Scientist: The target is an ADF-H domain-containing protein from Capsaspora owczarzaki.

Target sequence: MHFSPECLALFNNMQRGKANHRFVIFAMNDQGCVDISQLGSATAEFDEFISALPENKPRYALYNVQYNAQDTSSRVLVVRHKLIFVQWIPESSTGKDKMYYAMNAPGVRLAGPSTNTCVQACSIGDLDLETITKAAARFEADKLVA

Starting minibinder: GSIDERVREMRREFKGDPKSGELLDLFREVLEYMEEMGFSDSEFEQLSRETSLVYVEYGAEAILRYLKYLLRYLEN

Computed backbone of the complex, before any changes:
């Protein structure tokens, strides 16, 4: 699995909290490499992310989930940011495209930034922000707040 | 052919693992479905690399889940 140097630099920035992007969508090219297909601005909403996923083509993505939390040790109210990995393999994509993306997901995920939460989605209904947020927050010593 | 070669290479990776027989059977089955779909040795090599990666990082039980996931996906 090969990422371009631009992808690797972006991953490093997102891992360190330096990227000005709410989401990144990747596509495999015909050389077996993973390239950036679309970037979301720092203010992009989840609906923007959903709208950027092709109906009939698989993608990998990173989405920066933001949620309000109370740190259980300090009791301070904070905004947390967590990267999630999304494997988008829609039902209307070709069988070969589905297999390509399903097969290569481990290598892509390990080459990318560290994520504790992976979402596998074949339809928009699999991408529920509240459910994803709860999953991302589960790995922290935080209490979610409204 | 190339499937036999990839299975032989993967057998060496799993040498001594008590689950090696089951792992290799699943690995071969995935390759056979991939060949039916029109994939070739380049993609078989990709599966071999991904399977080896999962083994090194997560162990034999994770490979079983990964390969079974791929089979369910391929069968429909």
């Amino acid at each position: 699995m090969h990422f371009s140097p631009e992808c690797l630099a972006l991953f490093n920035n997102m891992q360190r909290g330096k990227a000005n992007h709410r989401f990144v969508i990747f596509a495999m090219n015909d050389q077996g490499c993973v390239d950036i297909s679309q970037l979301g601005s720092a203010t992009a909403e989840f609906d923007e992310f959903i709208s950027a996923l092709p109906e009939n083509k698989p993608r990998y993505a990173l989405y920066n989930v933001q949620y309000n939390a109370q740190d259980t040790s300090s009791r301070v109210l904070v905004v947390r940011h967590k990267l999630i990995f999304v494997q988008w393999i829609p039902e209307s994509s070709t069988g070969k495209d589905k297999m390509y993306y399903a097969m290569n997901a481990p290598g892509v995920r390990l080459a990318g930034p560290s994520t504790n939460t992976c979402v596998q989605a074949c339809s928009i209904g699999d991408l529920d922000l509240e459910t994803i947020t709860k999953a991302a927050a589960r790995f922290e010593a935080d209490k979610l707040v409204a | 052919g190339s499937i036999d070669e990839r299975v032989r290479e993967m057998r060496r990776e799993f040498k001594g693992d008590p689950k090696s027989g089951e792992l290799l059977d699943l690995f071969r089955e995935v390759l056979e479905y991939m060949e039916e779909m029109g994939f070739s040795d380049s993609e078989f090599e990709q599966l071999s690399r991904e399977t080896s990666l999962v083994y090194v990082e997560y162990g034999a039980e994770a490979i079983l889940r990964y390969l079974k996931y791929l089979l369910r996906y391929l069968e429909n």

All structures and binding effects discussed here are computed, not measured.

The first variant combines F39L, Y66L, L70I and Y73W in the binder. What happens?

Colleague: On the target, Phe39 touches Lys96 and Met99; Tyr66 contacts Pro106 and hydrogen-bonds to Met103's backbone; Leu70 meets Met99, Ala102 and Met103; and Tyr73 rests against Ile89 and Lys98. The combination is predicted to impair binding greatly. No reliable complex emerges, and no single replacement can be blamed.

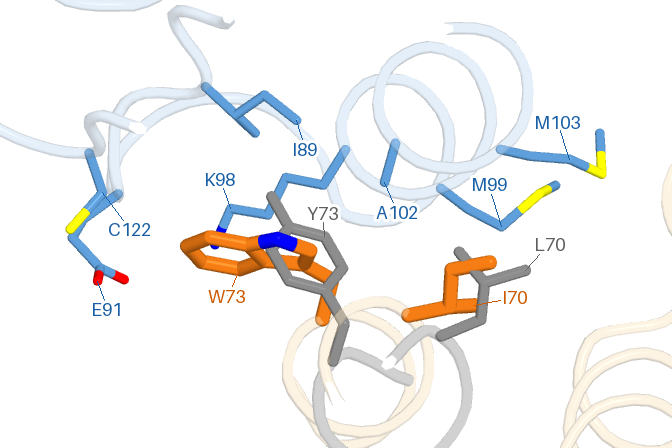
Binder replacements Y73W and L70I near target Ile89, Lys98, Met99 and Met103, with old side chains gray, new ones orange and target residues blue. In every panel, a dashed line is a polar contact in that particular model; the text goes by what most predictions agree on, which may be fewer bonds.

Scientist: What about F39K alone, in the binder loop facing target Lys96 and Met99?

Colleague: It is predicted to impair binding severely, leaving the binder's placement uncertain. Lysine probably sacrifices nonpolar cover for target Met99 while bringing positive charge close to Lys96.

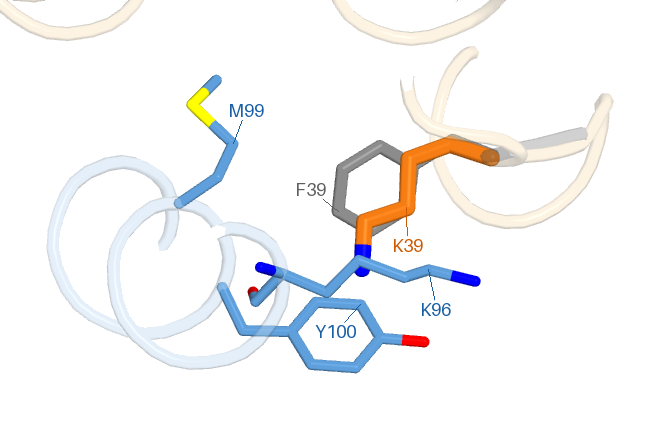
F39K, overlaid on the earlier design's pose, beside target Lys96, Met99 and Tyr100.

Scientist: And Q46N, E50Q, L53M and Y66F?

Colleague: Binder Gln46 and Glu50 hydrogen-bond to target Asn104 and the Gly107 backbone respectively, Leu53 touches target Leu110, and Tyr66 bonds to the Met103 backbone. This set is predicted to impair binding. The first two bonds survive, but Phe66 lacks the hydroxyl for the third, and Asn46 loses contact with target Met103. Either loss could contribute.

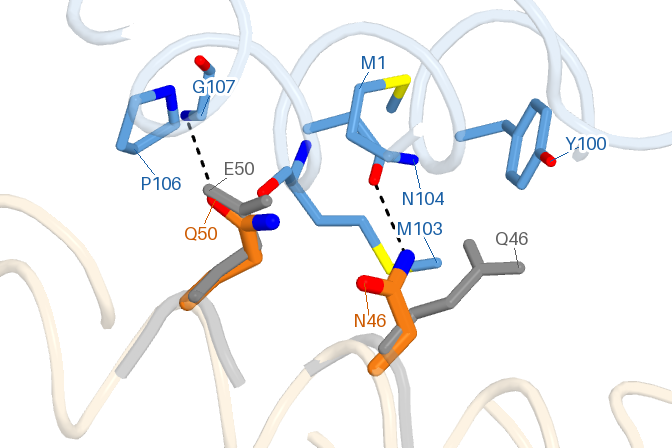
E50Q and Q46N near target Met103, Asn104 and Gly107.

Scientist: Take M34V, F39M, Q46Y and Y73V.

Colleague: Binder Met34 lies against target Met99 and Met103, and the other three reach target Lys96, Asn104 and Ile89 respectively. The variant is predicted to impair binding heavily. Without a dependable bound structure, I can only suspect that the shorter valines leave gaps.

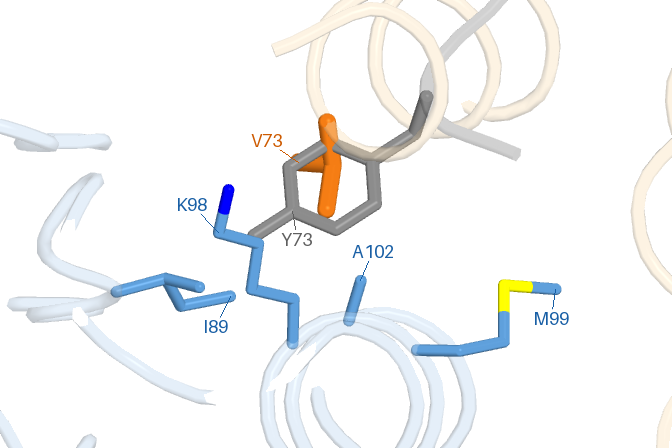
Y73V beside target Ile89, Lys98, Met99 and Ala102.

Scientist: What does Y66K do to the ring lying against target Met103 and Pro106?

Colleague: The swap is predicted to impair binding. Lys66 still touches target Pro106 but bonds to the Ala102 backbone instead, and binder Glu57 and Tyr69 lose packing. A flexible chain seems a poor substitute for a ring that both packs and positions a hydroxyl.

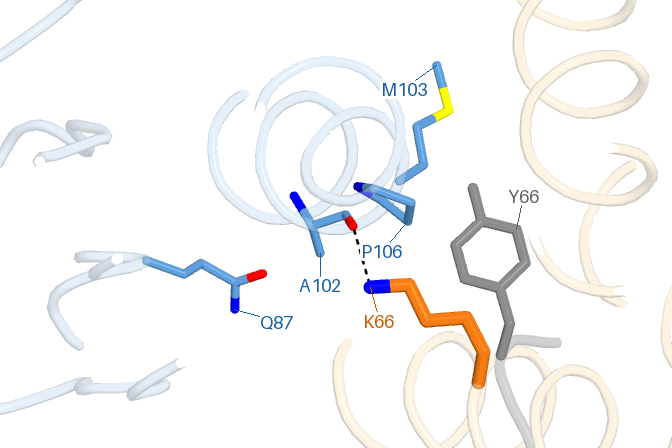
Y66K near target Ala102, Met103 and Pro106.

Scientist: Suppose we combine M34S, R49S, E57S and Y73F.

Colleague: Binder Met34 covers the two target methionines, Arg49 grazes target Met1, Glu57 touches Leu110, and Tyr73 meets Ile89 and Lys98. Binding is predicted to stay about the same. The serines make little or no contact, but Phe73 adds target Ala102, binder Met37 and Phe39 gain methionine contacts, and binder Glu43 forms a salt bridge with target Lys96. Gains may offset losses. The starting design remains the running best.

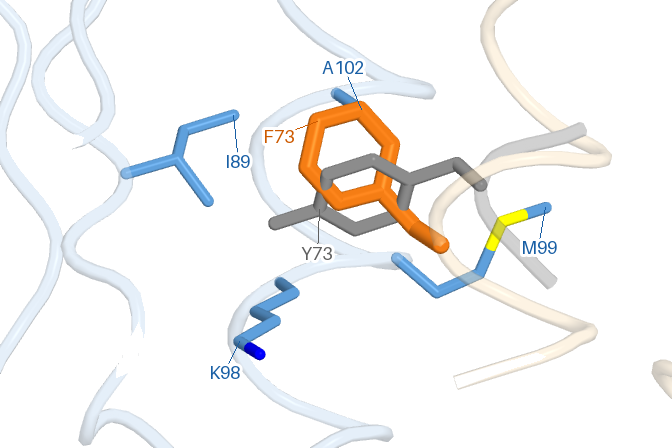
Y73F among target Ile89, Lys98, Met99 and Ala102.

Scientist: How about E50K, where the glutamate touches target Asn104 and bonds to the Gly107 backbone?

Colleague: Reversing that charge is predicted to impair binding sharply, and no trustworthy arrangement results. Lysine cannot accept a hydrogen bond, as the glutamate presumably does from the backbone, and may also be too long.

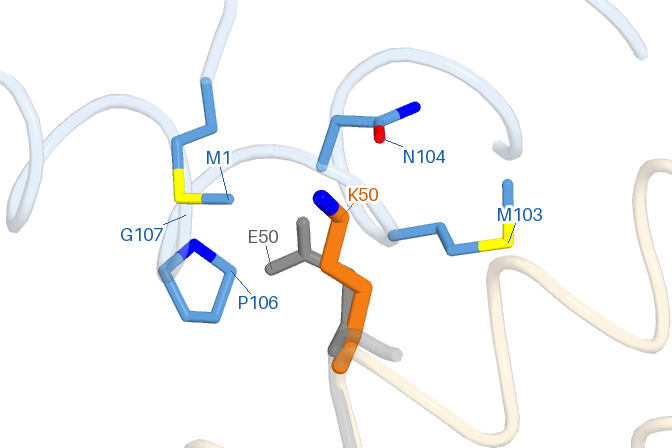
E50K near target Asn104, Pro106 and Gly107.

Scientist: And M34F, against target Met99 and Met103?

Colleague: This is predicted to impair binding greatly. Yet Phe34 keeps both partners, and binder Glu43 gains a salt bridge to target Lys96, so the contacts don't explain it. Perhaps the rigid ring crowds the site.

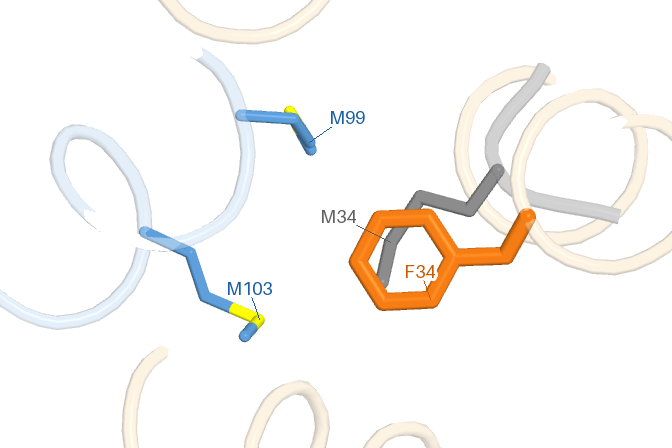
M34F against target Met99 and Met103.

Scientist: What about E50N, again facing target Asn104 and Gly107?

Colleague: It is predicted to improve binding, and becomes the running best. Asn50 keeps the Gly107 backbone bond and adds one to target Asn104. Its short, neutral amide can both donate and accept hydrogen bonds, which probably suits these two partners.

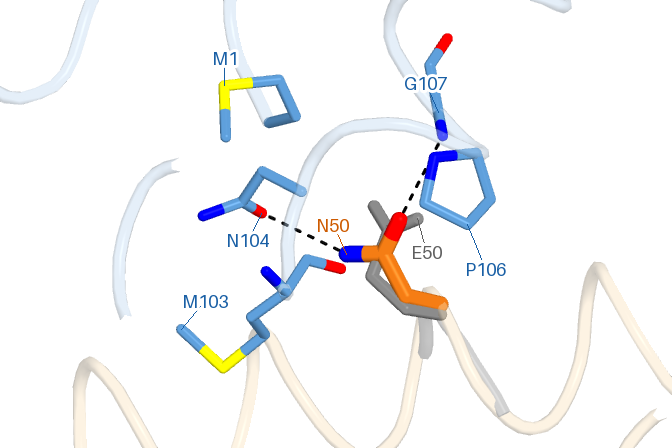
E50N beside target Met103, Asn104 and Gly107.

Scientist: With Asn50 carried forward, what does Y73W do?

Colleague: Binder Tyr73 now touches target Ile89, Lys98, Met99 and Ala102. The replacement is predicted to leave binding essentially unchanged. Trp73 trades target Met99 for Cys122, suggesting room for a larger ring but no reward.

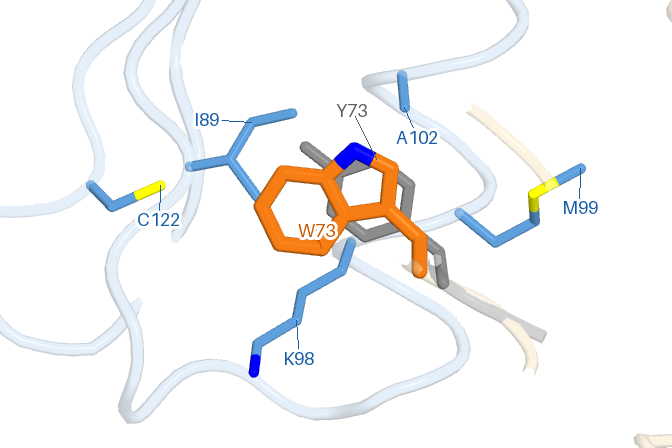
Y73W near target Ile89, Lys98, Ala102 and Cys122.

Scientist: And M37E, where the methionine rests on target Gly95 and Lys96?

Colleague: Little change in binding is predicted. Glu37 only brushes target Lys96, forming no steady salt bridge, so this position seems to contribute little. We keep Met37.

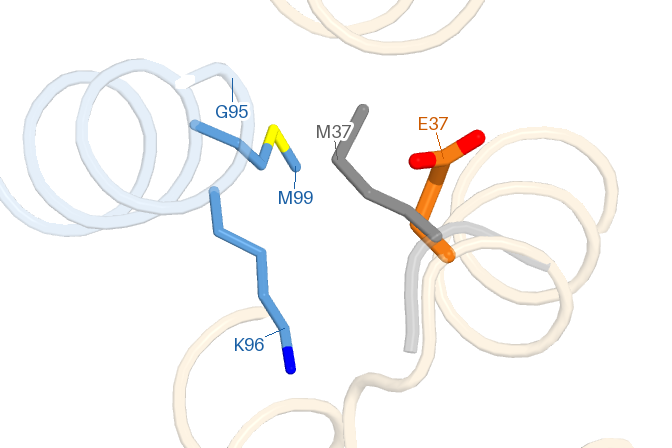
M37E near target Gly95, Lys96 and Met99.

Scientist: Consider M34I, L47F, L53I and Y66L.

Colleague: Binder Met34, Leu47 and Tyr66 surround target Met103, while Leu53 meets target Pro106 and Leu110. Together the replacements are predicted to impair binding markedly. Leu66 loses Met103, Ile53 scarcely reaches Leu110, and binder Asn50 lets go of target Asn104. Although all the new residues are hydrophobic, their shapes may disturb the neighbouring hydrogen bonds.

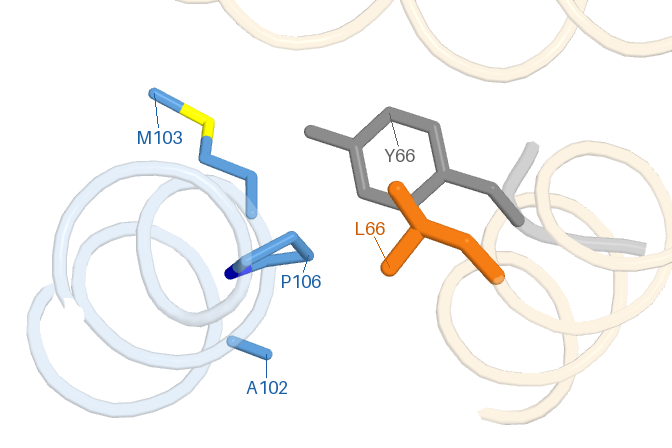
Y66L near target Ala102, Met103 and Pro106.

Scientist: What about Y69R? The tyrosine bonds to target Gln87 and touches Ala102 and Gln120.

Colleague: Predicted binding holds roughly level, so Tyr69 stays. Arg69 bonds to target Gln120 instead and leaves Ala102, apparently an even exchange.

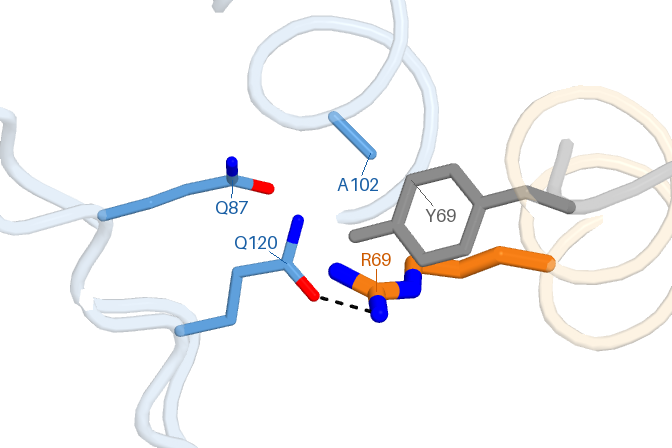
Y69R near target Gln87, Ala102 and Gln120.

Scientist: And N50S, replacing the amide that links target Asn104 and Gly107?

Colleague: The smaller side chain is predicted to impair binding. Ser50 bonds only to the target's Met103 backbone, and binder Gln46 also loses its bond to Asn104. Serine is probably too short to span both partners.

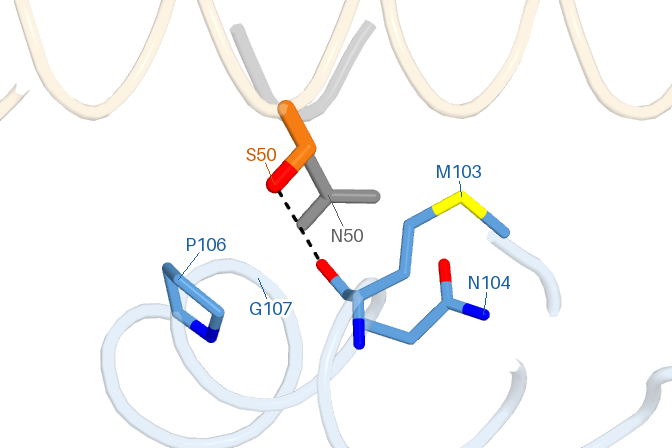
N50S beside target Met103, Asn104 and Gly107.

Scientist: How does L53E fare, where the leucine meets target Pro106 and Leu110?

Colleague: It is predicted to impair binding strongly. Glu53 retains only Leu110, and binder Asn50 loses its bond to target Gly107. A carboxylate is likely costly against this nonpolar patch.

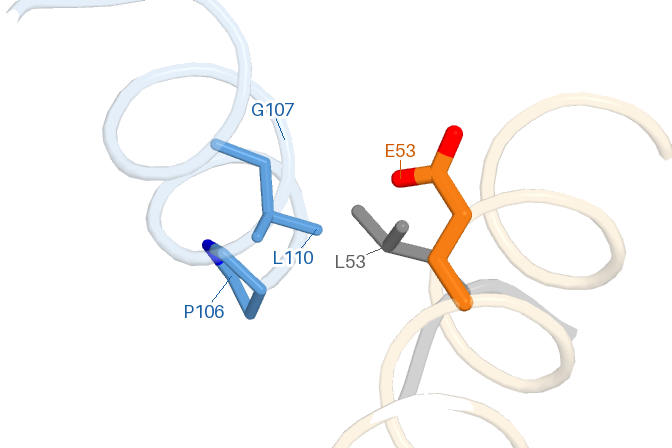
L53E near target Pro106, Gly107 and Leu110.

Scientist: Now take V30I, E43Q, L53I and Y69R.

Colleague: Binder Val30 skims target Met99, Glu43 touches Tyr100, Leu53 covers Pro106 and Leu110, and Tyr69 bonds to Gln87. The four are predicted to improve binding, giving a new running best. Arg69 now bonds to both target Gln87 and Gln120, binder Asn50 gains contact with target Met103, and the other three keep their partners. The double bonding may help, but Y69R alone was neutral, so the credit belongs to the combination.

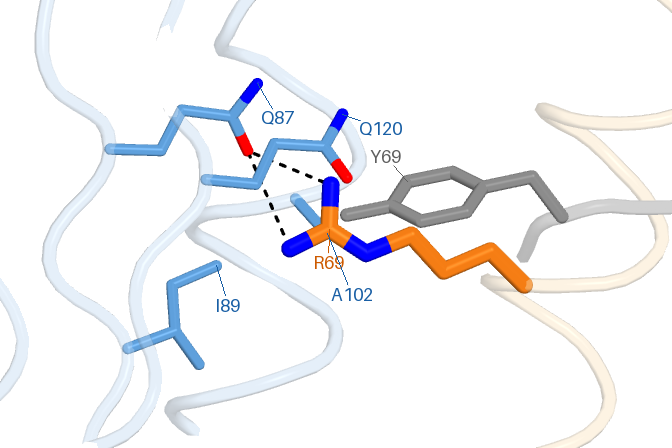
Y69R with target Gln87, Ile89, Ala102 and Gln120.

Scientist: Building on that, what of M37H, L47A, N50Q and L70I?

Colleague: Binder Met37 just reaches target Lys96, Leu47 and Leu70 flank target Met103, and Asn50 links Asn104 and Gly107. This variant is predicted to impair binding severely. Gln50 loses the Asn104 bond, while binder Arg69 loses its bond to target Gln87 and Ile53 leaves Pro106. The longer amide and smaller alanine are plausible causes, though neither is isolated.

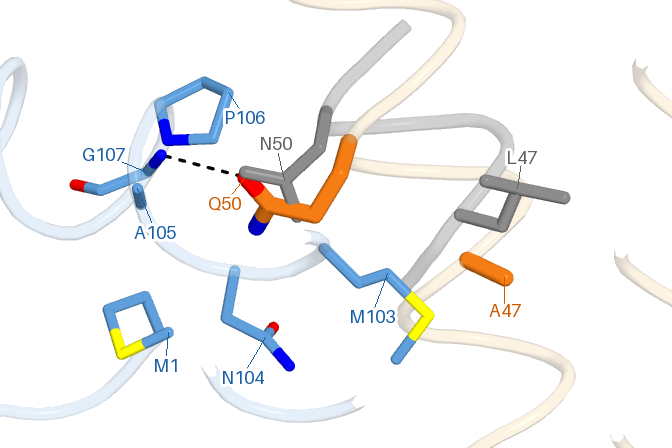
N50Q and L47A near target Met103, Asn104 and Gly107.

Scientist: Which design is best overall?

Colleague: The one carrying V30I, E43Q, E50N, L53I and Y69R. It is predicted to bind better than the start, with a confidently modelled interface.

Final sequence: GSIDERVREMRREFKGDPKSGELLDLFREILEYMEEMGFSDSQFEQLSRNTSIVYVEYGAEAILRYLKRLLRYLEN

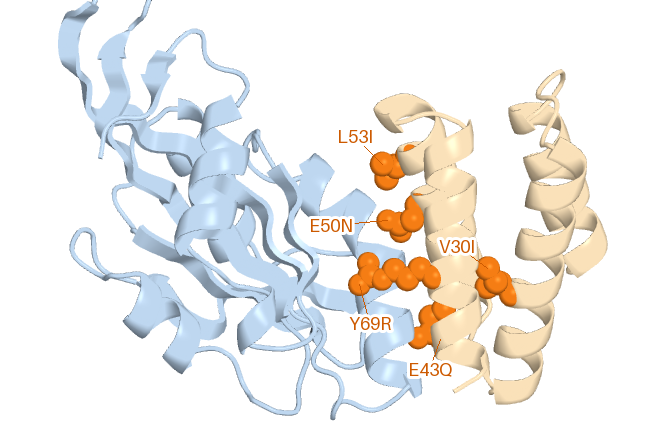
The final complex, with the target pale blue, the binder pale orange and side chains that differ from the start as orange spheres.

Scientist: So what does this target want from a binder?

Colleague: The predictions favor nonpolar cover for target Met99 and Met103, supplied by binder Met34, Phe39, Leu47, Leu70 and Leu74. Binder Tyr66 adds packing and a bond to the target's Met103 backbone, and every variant replacing it fares worse. Position 50 does best with asparagine, linking target Asn104 and Gly107, alongside binder Gln46, which also bonds to Asn104.

Position 53 suits leucine or isoleucine against target Pro106 and Leu110, position 73 accepts different aromatic rings, and position 69 takes tyrosine or arginine facing target Gln87 and Gln120. The predictions disfavor lysine at binder positions 39, 50 and 66, serine at 50, glutamate at 53 and phenylalanine at 34.